# Shaping an antibody interface on UPF0367 protein tsr0804

The target was UPF0367 protein tsr0804 from Cyanophyceae, possibly a single domain of it, and the binder was an antibody Fv. Every structure and binding outcome here was computed by prediction, and none was measured.

Target sequence: MYTIDLILRHVPMPVSIERKESAAAMAVYQQIQQAMASGTPTFLELTCDRQVGKKLTVLTSEIVAVQMADKDAPSSTISRGGFFAQLVQQTSN

Starting design: VH: EVQLVQSGAEVKKPGASVKVSCKASGYTFTRNSIHWVRQAPGQGLEWMGRIRTYNGNTNYAQKFQGRVTMTRDTSISTAYMELSRLRSDDTAVYYCARDLFDYWGQGTLVTVSS VL: QSVLTQPPSVSEAPRQRVTISCSGSSSISDNSLRHWYQQLPGKAPKLLIYYNNNRPAGVSDRFSGSKSGTSASLAISGLQSEDEADYYCAAFDYSLPEWVFGGGTKLTVL

Folding the sequences together gives this model.
């Protein structure tokens, strides 16, 4: 499982979705990157492989950061948090 | 159905300005950005810039920075592109397009000649 | 210098398969998604492929897209005379930052 975490302006907690396959997670990560950089599309609808039926629509101008991580990789647990958590705290003020 | 309908063809002299309109229908105007893309005769597509319709924020191509202004009027679901200090190499068909360029207007021919 | 380079023209016989390349310059990122547009003579462009390999509703499965690194391809199988058009790739260049189109490829079905 791969997590994709978004920090939204004025939202105190990250918003998260999951993908089973690394290629699918990378595709979603790249779509979010393009939306943040280009302003296109204005709204992005995201789904989650773990929470079937969940639909998340985000206003792409309000995305401050995006992170992709392998939920099951041992090294990913060592380097988690810190910067991402601090960024969420700063944007909610 | 989604439609983008543009204003009619224009003939301008060098040094003038032109303002092209793009009226949207068939969707919620403020949920999608509008791009402006031009195509000179026999040439390819050239991105000019984009406006986020809900708040008016713009991103202009560097080539047009200082000459292009993109605006919108949400009350009539209409986007505008104004190009100033026209020169002969601005002769082109000007298109508006929605978001990921999924729907395009019919194009507006602007001819700049002396 | 084009950020996205396409061959100016390609041709192939009816019912055959053709590919159109879209090569990114050093300024384009490996993460830059490719989108493809068909422009029939005298018409506005039409979306064929978005996010490298997705087809919108109403686009034939004869059209497919792929990407490897900074290079992408549009493939058209079972060529028909109505496929004669100009084809453009597009991407967002993160370094500019701007949307960019390739120079276009004229497809002739002989």
């Amino acid at each position: 499982m791969y997590t994709i975490d978004l920090i939204l302006r004025h939202v105190p907690m990250p918003v998260s979705i999951e993908r089973k396959e690394s290629a699918a997670a990378m595709a979603v990560y790249q779509q979010i990157q393009q939306a943040m950089a280009s302003g296109t599309p204005t709204f992005l609808e995201l789904t989650c492989d773990r929470q079937v039926g969940k639909k998340l629509t985000v206003l792409t101008s309000e995305i401050v950061a995006v992170q992709m991580a392998d939920k099951d990789a041992p090294s990913s647990t060592i380097s988690r948090g810190g910067f991402f958590a601090q960024l969420v705290q700063q944007t909610s003020n | 159905e989604v439609q983008l309908v543009q204003s009619g063809a224009e003939v301008k002299k060098p040094g003038a300005s032109v303002k092209v309109s793009c009226k949207a229908s068939g969707y919620t105007f403020t949920r999608n950005s509008i791009h402006w893309v031009r195509q000179a005769p026999g040439q390819g597509l050239e991105w000019m810039g984009r406006i986020r319709t809900y708040n008016g924020n713009t991103n202009y191509a560097q080539k047009f920075q200082g000459r292009v202004t993109m605006t919108r009027d949400t009350s009539i679901s209409t986007a505008y592109m104004e190009l100033s200090r026209l020169r002969s190499d601005d002769t082109a068909v000007y298109y508006c397009a929605r978001d990921l360029f999924d729907y395009w207007g019919q194009g507006t021919l602007v001819t700049v000649s002396s | 210098q084009s950020v996205l380079t396409q061959p100016p023209s390609v041709s192939e016989a009816p019912r055959q398969r053709v590919t159109i390349s879209c090569s990114g310059s050093s300024s384009i990122s490996d993460n830059s998604l490719r989108h493809w547009y068909q422009q029939l003579p005298g018409k506005a462009p039409k979306l064929l492929i978005y996010y490298n390999n997705n087809r919108p509703a109403g686009v034939s499965d004869r059209f497919s897209g792929s990407k490897s690194g900074t290079s992408a391809s549009l493939a058209i199988s079972g060529l028909q005379s109505e496929d004669e058009a100009d084809y453009y790739c597009a991407a967002f260049d993160y370094s500019l930052p701007e949307w960019v189109f390739g120079g276009g490829t004229k497809l002739t079905v002989l």

Numbering runs sequentially along each chain, without a standard antibody scheme.

The starting design straddled a target helix and the loop after it. Light-chain N31, L33, H35, Y51, F92, Y94 and W99 covered the glutamine-rich helix from Q30 to S38. Heavy-chain S33, H35, D99 and L100 held the loop from G39 to T42, while heavy-chain R31 and Y54 reached the target's strand residues F43 and L59.

## Step 1: Heavy-chain 31, 33 and 99

Three heavy-chain replacements, R to D at position 31, S to G at 33 and D to H at 99, were predicted to be strongly deleterious. The original residues had packed on target F43, hydrogen-bonded to G39 and T42, and packed on P41, respectively. The variant had no reliable pose, so its contacts could not explain the loss. The starting design remained the parent sequence.

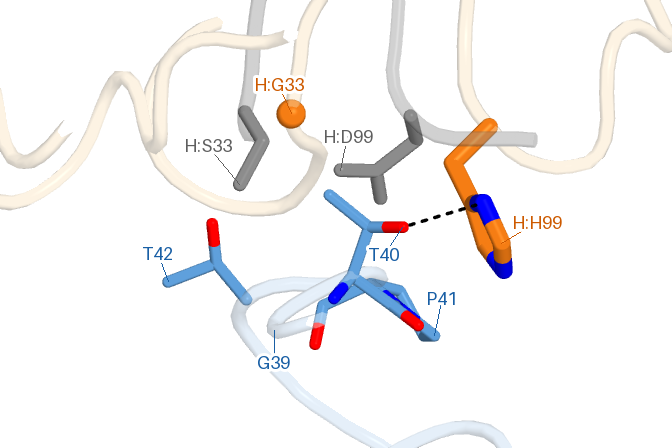
Heavy-chain D99H and S33G beside target G39 to T42, with old side chains gray, new ones orange and target residues blue. In every panel, a dashed line is a polar contact in that particular model; the text goes by what most predictions agree on, which may be fewer bonds.

## Step 2: Heavy-chain 31 and 100, light-chain 33

Heavy-chain R to G at position 31 and L to Q at 100, with light-chain L to P at 33, were predicted to be neutral. Glycine only grazed target F43, and proline lost leucine's packing on Q31. However, the proline's backbone hydrogen-bonded to target Q34, and the new glutamine bonded to the T40 backbone. Polar gains may have offset lost packing. The parent sequence stayed.

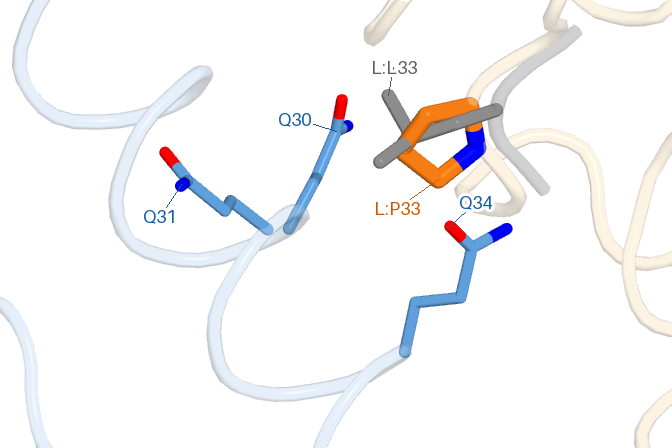
Light-chain L33P beside target Q30, Q31 and Q34.

## Step 3: Heavy-chain 54, light-chain 51

Heavy-chain Y to L at position 54 plus light-chain Y to M at 51 was expected to hurt badly. The first tyrosine had packed on target T42 and L59 and hydrogen-bonded to S61; the second had rested on Q31. With both rings gone and no dependable pose, neither replacement could be singled out. Both were dropped.

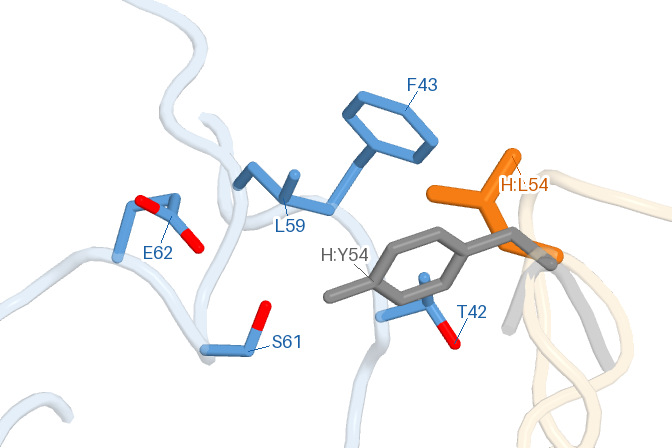
Heavy-chain Y54L with target T42, F43, L59, S61 and E62.

## Step 4: Heavy-chain 31 and 50, light-chain 92

Heavy-chain R to Q at positions 31 and 50, with light-chain F to Y at 92, left predicted binding about the same. The glutamines preserved the packing on target F43 and the hydrogen bond to the S38 backbone, suggesting that neither contact needed a positive charge. Tyrosine added a bond to the A37 backbone, but heavy-chain S33 lost its bond to G39. Nothing was carried forward.

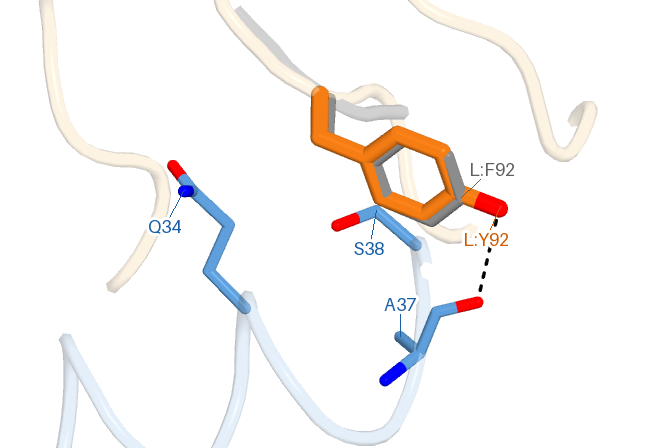
Light-chain F92Y beside target Q34, A37 and S38.

## Step 5: Heavy-chain 32 and 54

A benefit was predicted for heavy-chain N to A at position 32 together with Y to L at 54. Alanine, like asparagine, only brushed target T42. Leucine gave up tyrosine's contacts except for a light touch on L59, while heavy-chain D99 gained a hydrogen bond to the T42 backbone. Smaller side chains may have let the loops settle closer. This became the parent sequence, and its leucine cast suspicion on the light-chain methionine in step 3.

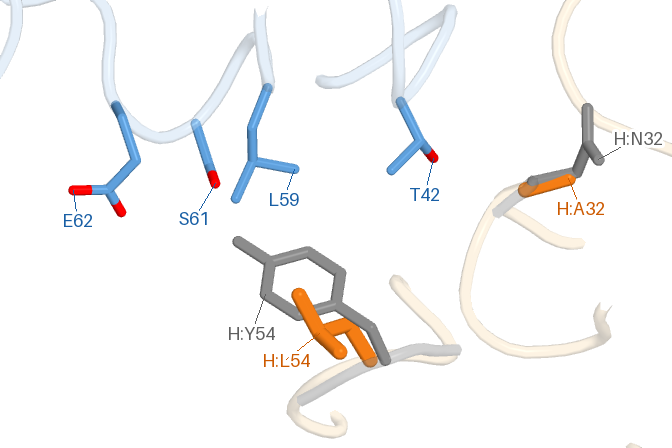
Heavy-chain Y54L and N32A with target T42, L59, S61 and E62.

## Step 6: Heavy-chain 31, light-chain 33 and 51

Heavy-chain R to K at position 31, with light-chain L to Y at 33 and Y to M at 51, was predicted to be severely deleterious. Arginine had packed on target F43, leucine among Q30, Q31 and Q34, and tyrosine on Q31. No trustworthy pose emerged, and the variant was discarded. The methionine shared with step 3 hinted that Q31 suits a flat ring, although crowding at light-chain 33 was also possible.

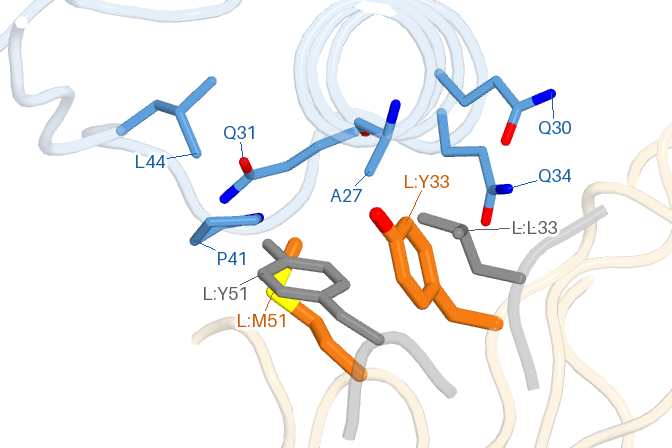
Light-chain L33Y and Y51M with target A27, Q30, Q31, Q34, P41 and L44.

## Step 7: Heavy-chain 52, light-chain 35 and 94

Heavy-chain R to S at position 52, with light-chain H to N at 35 and Y to W at 94, was expected to hurt. Serine lost arginine's faint contacts, and asparagine lost histidine's hydrogen bond to target Q34. Tryptophan, lacking tyrosine's hydroxyl, made no bond to the Q34 backbone and also left A37. A looser hold on Q34 plausibly outweighed gains elsewhere. The parent sequence was retained.

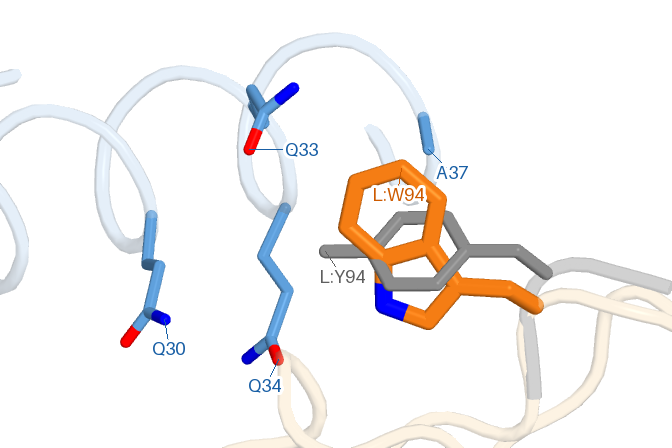
Light-chain Y94W beside target Q30, Q33, Q34 and A37.

## Step 8: Heavy-chain 32 and 99, light-chain 92

The prediction was strongly deleterious for heavy-chain A to Q at position 32 and D to T at 99, combined with light-chain F to W at 92. Aspartate had packed on target P41 and bonded to both the backbone and side chain of T42, a job threonine may do poorly. The other two positions, near T42 and A37, both grew bulkier. Without a credible pose the cause remained open, and none was kept.

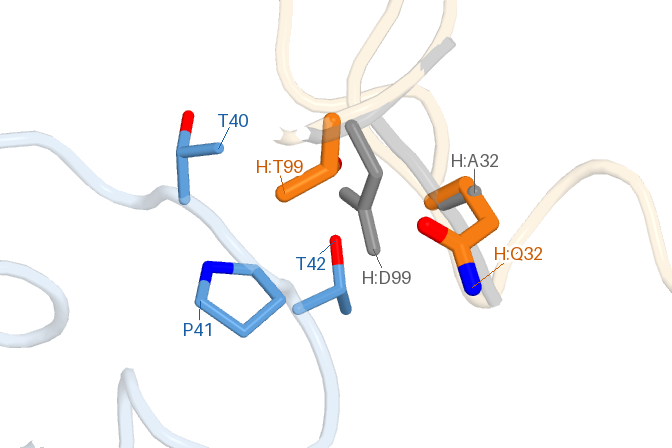
Heavy-chain D99T and A32Q laid onto the parent's pose beside target T40, P41 and T42.

## Step 9: Heavy-chain 52, light-chain 34 and 54

Heavy-chain R to I at position 52, with light-chain R to M at 34 and N to Q at 54, was expected to help. Arginine had skimmed target G39 and S61, whereas isoleucine skimmed G39 and T42. Neither light-chain position made steady contact, before or after. Heavy-chain L100 shifted from target T40 to P41, and other T40 contacts disappeared, so the contacts offered no clear explanation. All three replacements entered the parent sequence.

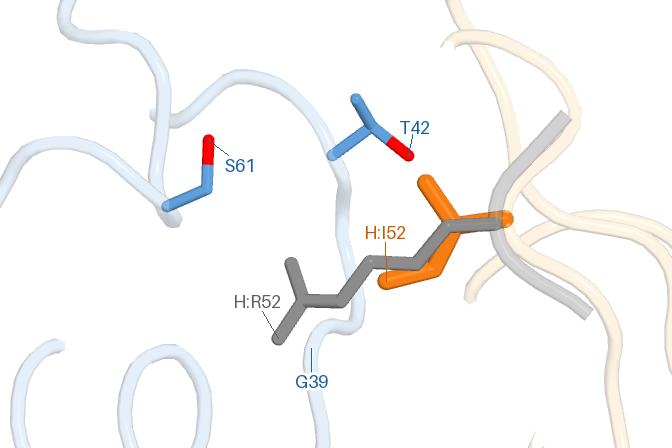
Heavy-chain R52I with target G39, T42 and S61.

## Step 10: Heavy-chain 53, light-chain 92

Heavy-chain T to P at position 53 and light-chain F to W at 92 were together predicted to be neutral. Position 53 stayed clear of the target, and tryptophan covered A37 and S38 as phenylalanine had. Contacts with target T40 returned while others with T42 and Q34 were lost. The parent sequence stood, but the larger ring appeared to fit.

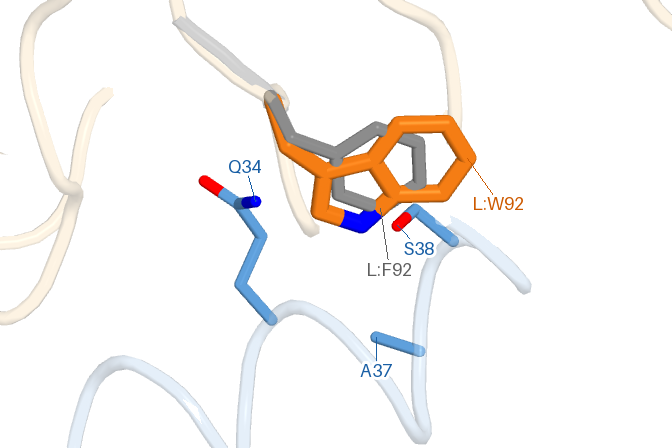
Light-chain F92W beside target Q34, A37 and S38.

## Step 11: Light-chain 56, 92 and 97

Little change was expected from light-chain P to A at position 56, F to W at 92 and P to G at 97. Neither the prolines nor their replacements contacted the target steadily. Tryptophan extended to target Q34, but light-chain Y94 stopped packing on Q33 and Q34, perhaps an even trade between neighbouring rings. The replacements were not adopted.

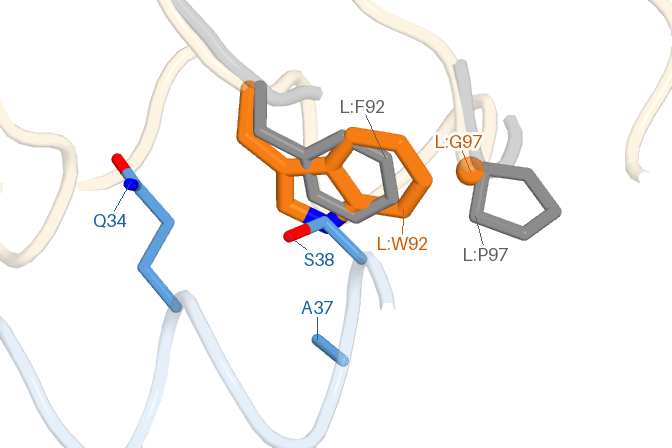
Light-chain F92W and P97G with target Q34, A37 and S38.

## Step 12: Heavy-chain 33 and 99, light-chain 31

Heavy-chain S to Q at position 33 and D to M at 99, with light-chain N to Q at 31, were expected to hurt greatly. Serine and aspartate had hydrogen-bonded to target T42, and asparagine to Q30. Longer side chains may have crowded these close contacts, though the pose was too uncertain to tell. As in steps 1 and 8, the aspartate's removal accompanied a large predicted loss. The parent sequence was unchanged.

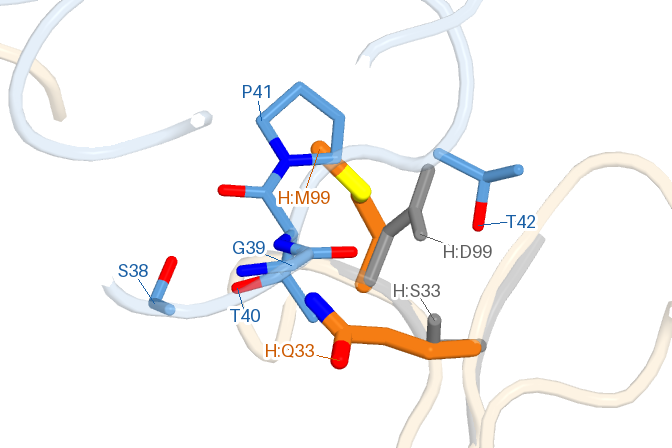
Heavy-chain S33Q and D99M laid onto the parent's pose beside target S38 to T42.

## Step 13: Heavy-chain 31 and 52

Heavy-chain R to W at position 31 and I to L at 52 came out neutral in the prediction. Tryptophan took over arginine's packing on target F43, and leucine sat more firmly on G39 than isoleucine had. Since glycine and glutamine had also been tolerated at position 31, the F43 contact seemed undemanding. Neither replacement was kept.

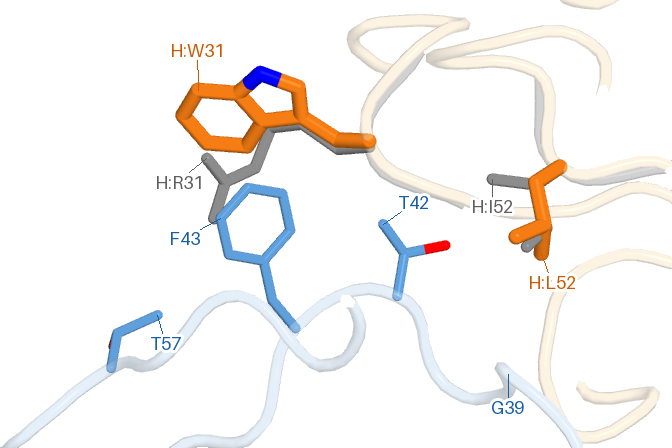
Heavy-chain R31W and I52L with target G39, T42, F43 and T57.

## Step 14: Heavy-chain 33, light-chain 28 and 92

Heavy-chain S to A at position 33, with light-chain I to M at 28 and F to W at 92, was predicted to be beneficial. Alanine kept the backbone hydrogen bond to target T42 and lost serine's other bond, while heavy-chain D99 gained one to T42 and I52 packed on G39. Removing the hydroxyl may have freed T42 for the aspartate. Tryptophan again covered target A37 and S38, and position 28 made no steady contact. No replacement could be credited alone, and all three joined the parent sequence.

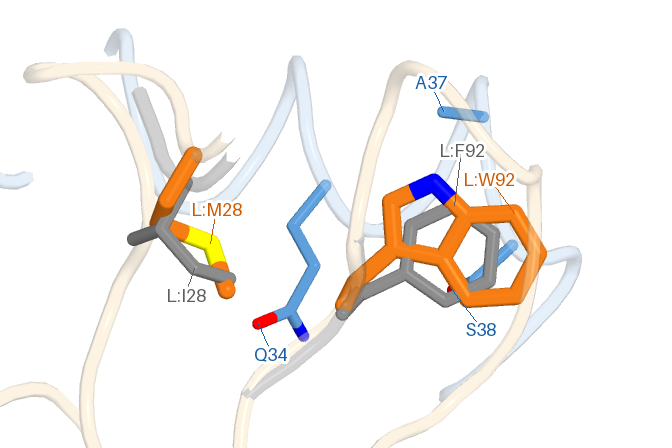
Light-chain F92W and I28M with target Q34, A37 and S38.

## Step 15: Heavy-chain 30, light-chain 51

Heavy-chain T to Y at position 30 with light-chain Y to Q at 51 was predicted to be deleterious. Position 30 still only grazed target T42 and F43, and glutamine still packed on Q31. Elsewhere, heavy-chain H35, I52 and D99 lost contacts with target T40, G39 and T42. Losing the light-chain ring may have shifted the fit, consistent with steps 3 and 6. The variant was set aside.

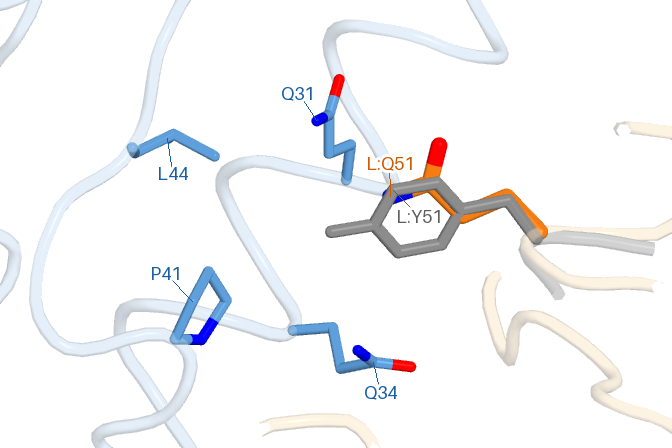
Light-chain Y51Q with target Q31, Q34, P41 and L44.

## The final design

The best design came from step 14. It carried heavy-chain A32, A33, I52 and L54 and light-chain M28, M34, Q54 and W92. It was predicted to bind far better than the start, with a confidently modelled interface.

Final design: VH: EVQLVQSGAEVKKPGASVKVSCKASGYTFTRAAIHWVRQAPGQGLEWMGRIITLNGNTNYAQKFQGRVTMTRDTSISTAYMELSRLRSDDTAVYYCARDLFDYWGQGTLVTVSS VL: QSVLTQPPSVSEAPRQRVTISCSGSSSMSDNSLMHWYQQLPGKAPKLLIYYNNQRPAGVSDRFSGSKSGTSASLAISGLQSEDEADYYCAAWDYSLPEWVFGGGTKLTVL

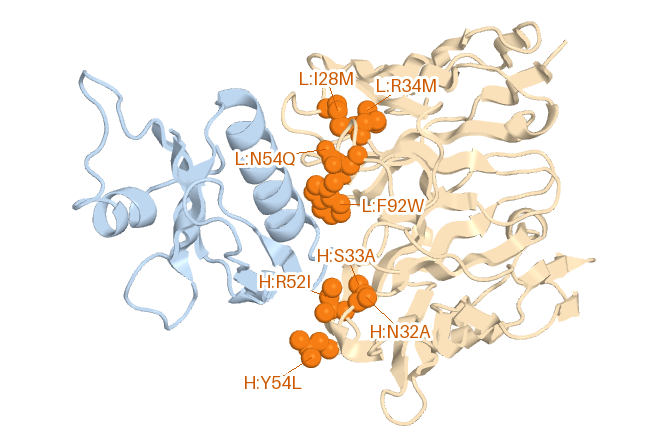
The final complex, with the target pale blue, the binder pale orange and side chains that differ from the start as orange spheres.

## What the target wants

On the target's P41 and T42, the predictions favored a short hydrogen-bond acceptor, aspartate, at heavy-chain 99, alongside a backbone bond from a small residue at heavy-chain 33. They favored alanine at heavy-chain 32 and aliphatic side chains at heavy-chain 52 and 54, against target G39 and L59.

On the helix, they favored light-chain Y51 against Q31, light-chain H35 and Y94 hydrogen-bonding to Q34, and an aromatic ring at light-chain 92 over A37 and S38. Heavy-chain 31, facing F43, accepted varied side chains.

Replacements were always combined, so these preferences are inferences. The predictions argued against removing heavy-chain D99 or light-chain Y51, giving up the hydrogen bonds to target Q34, and placing long side chains at heavy-chain 32 or 33.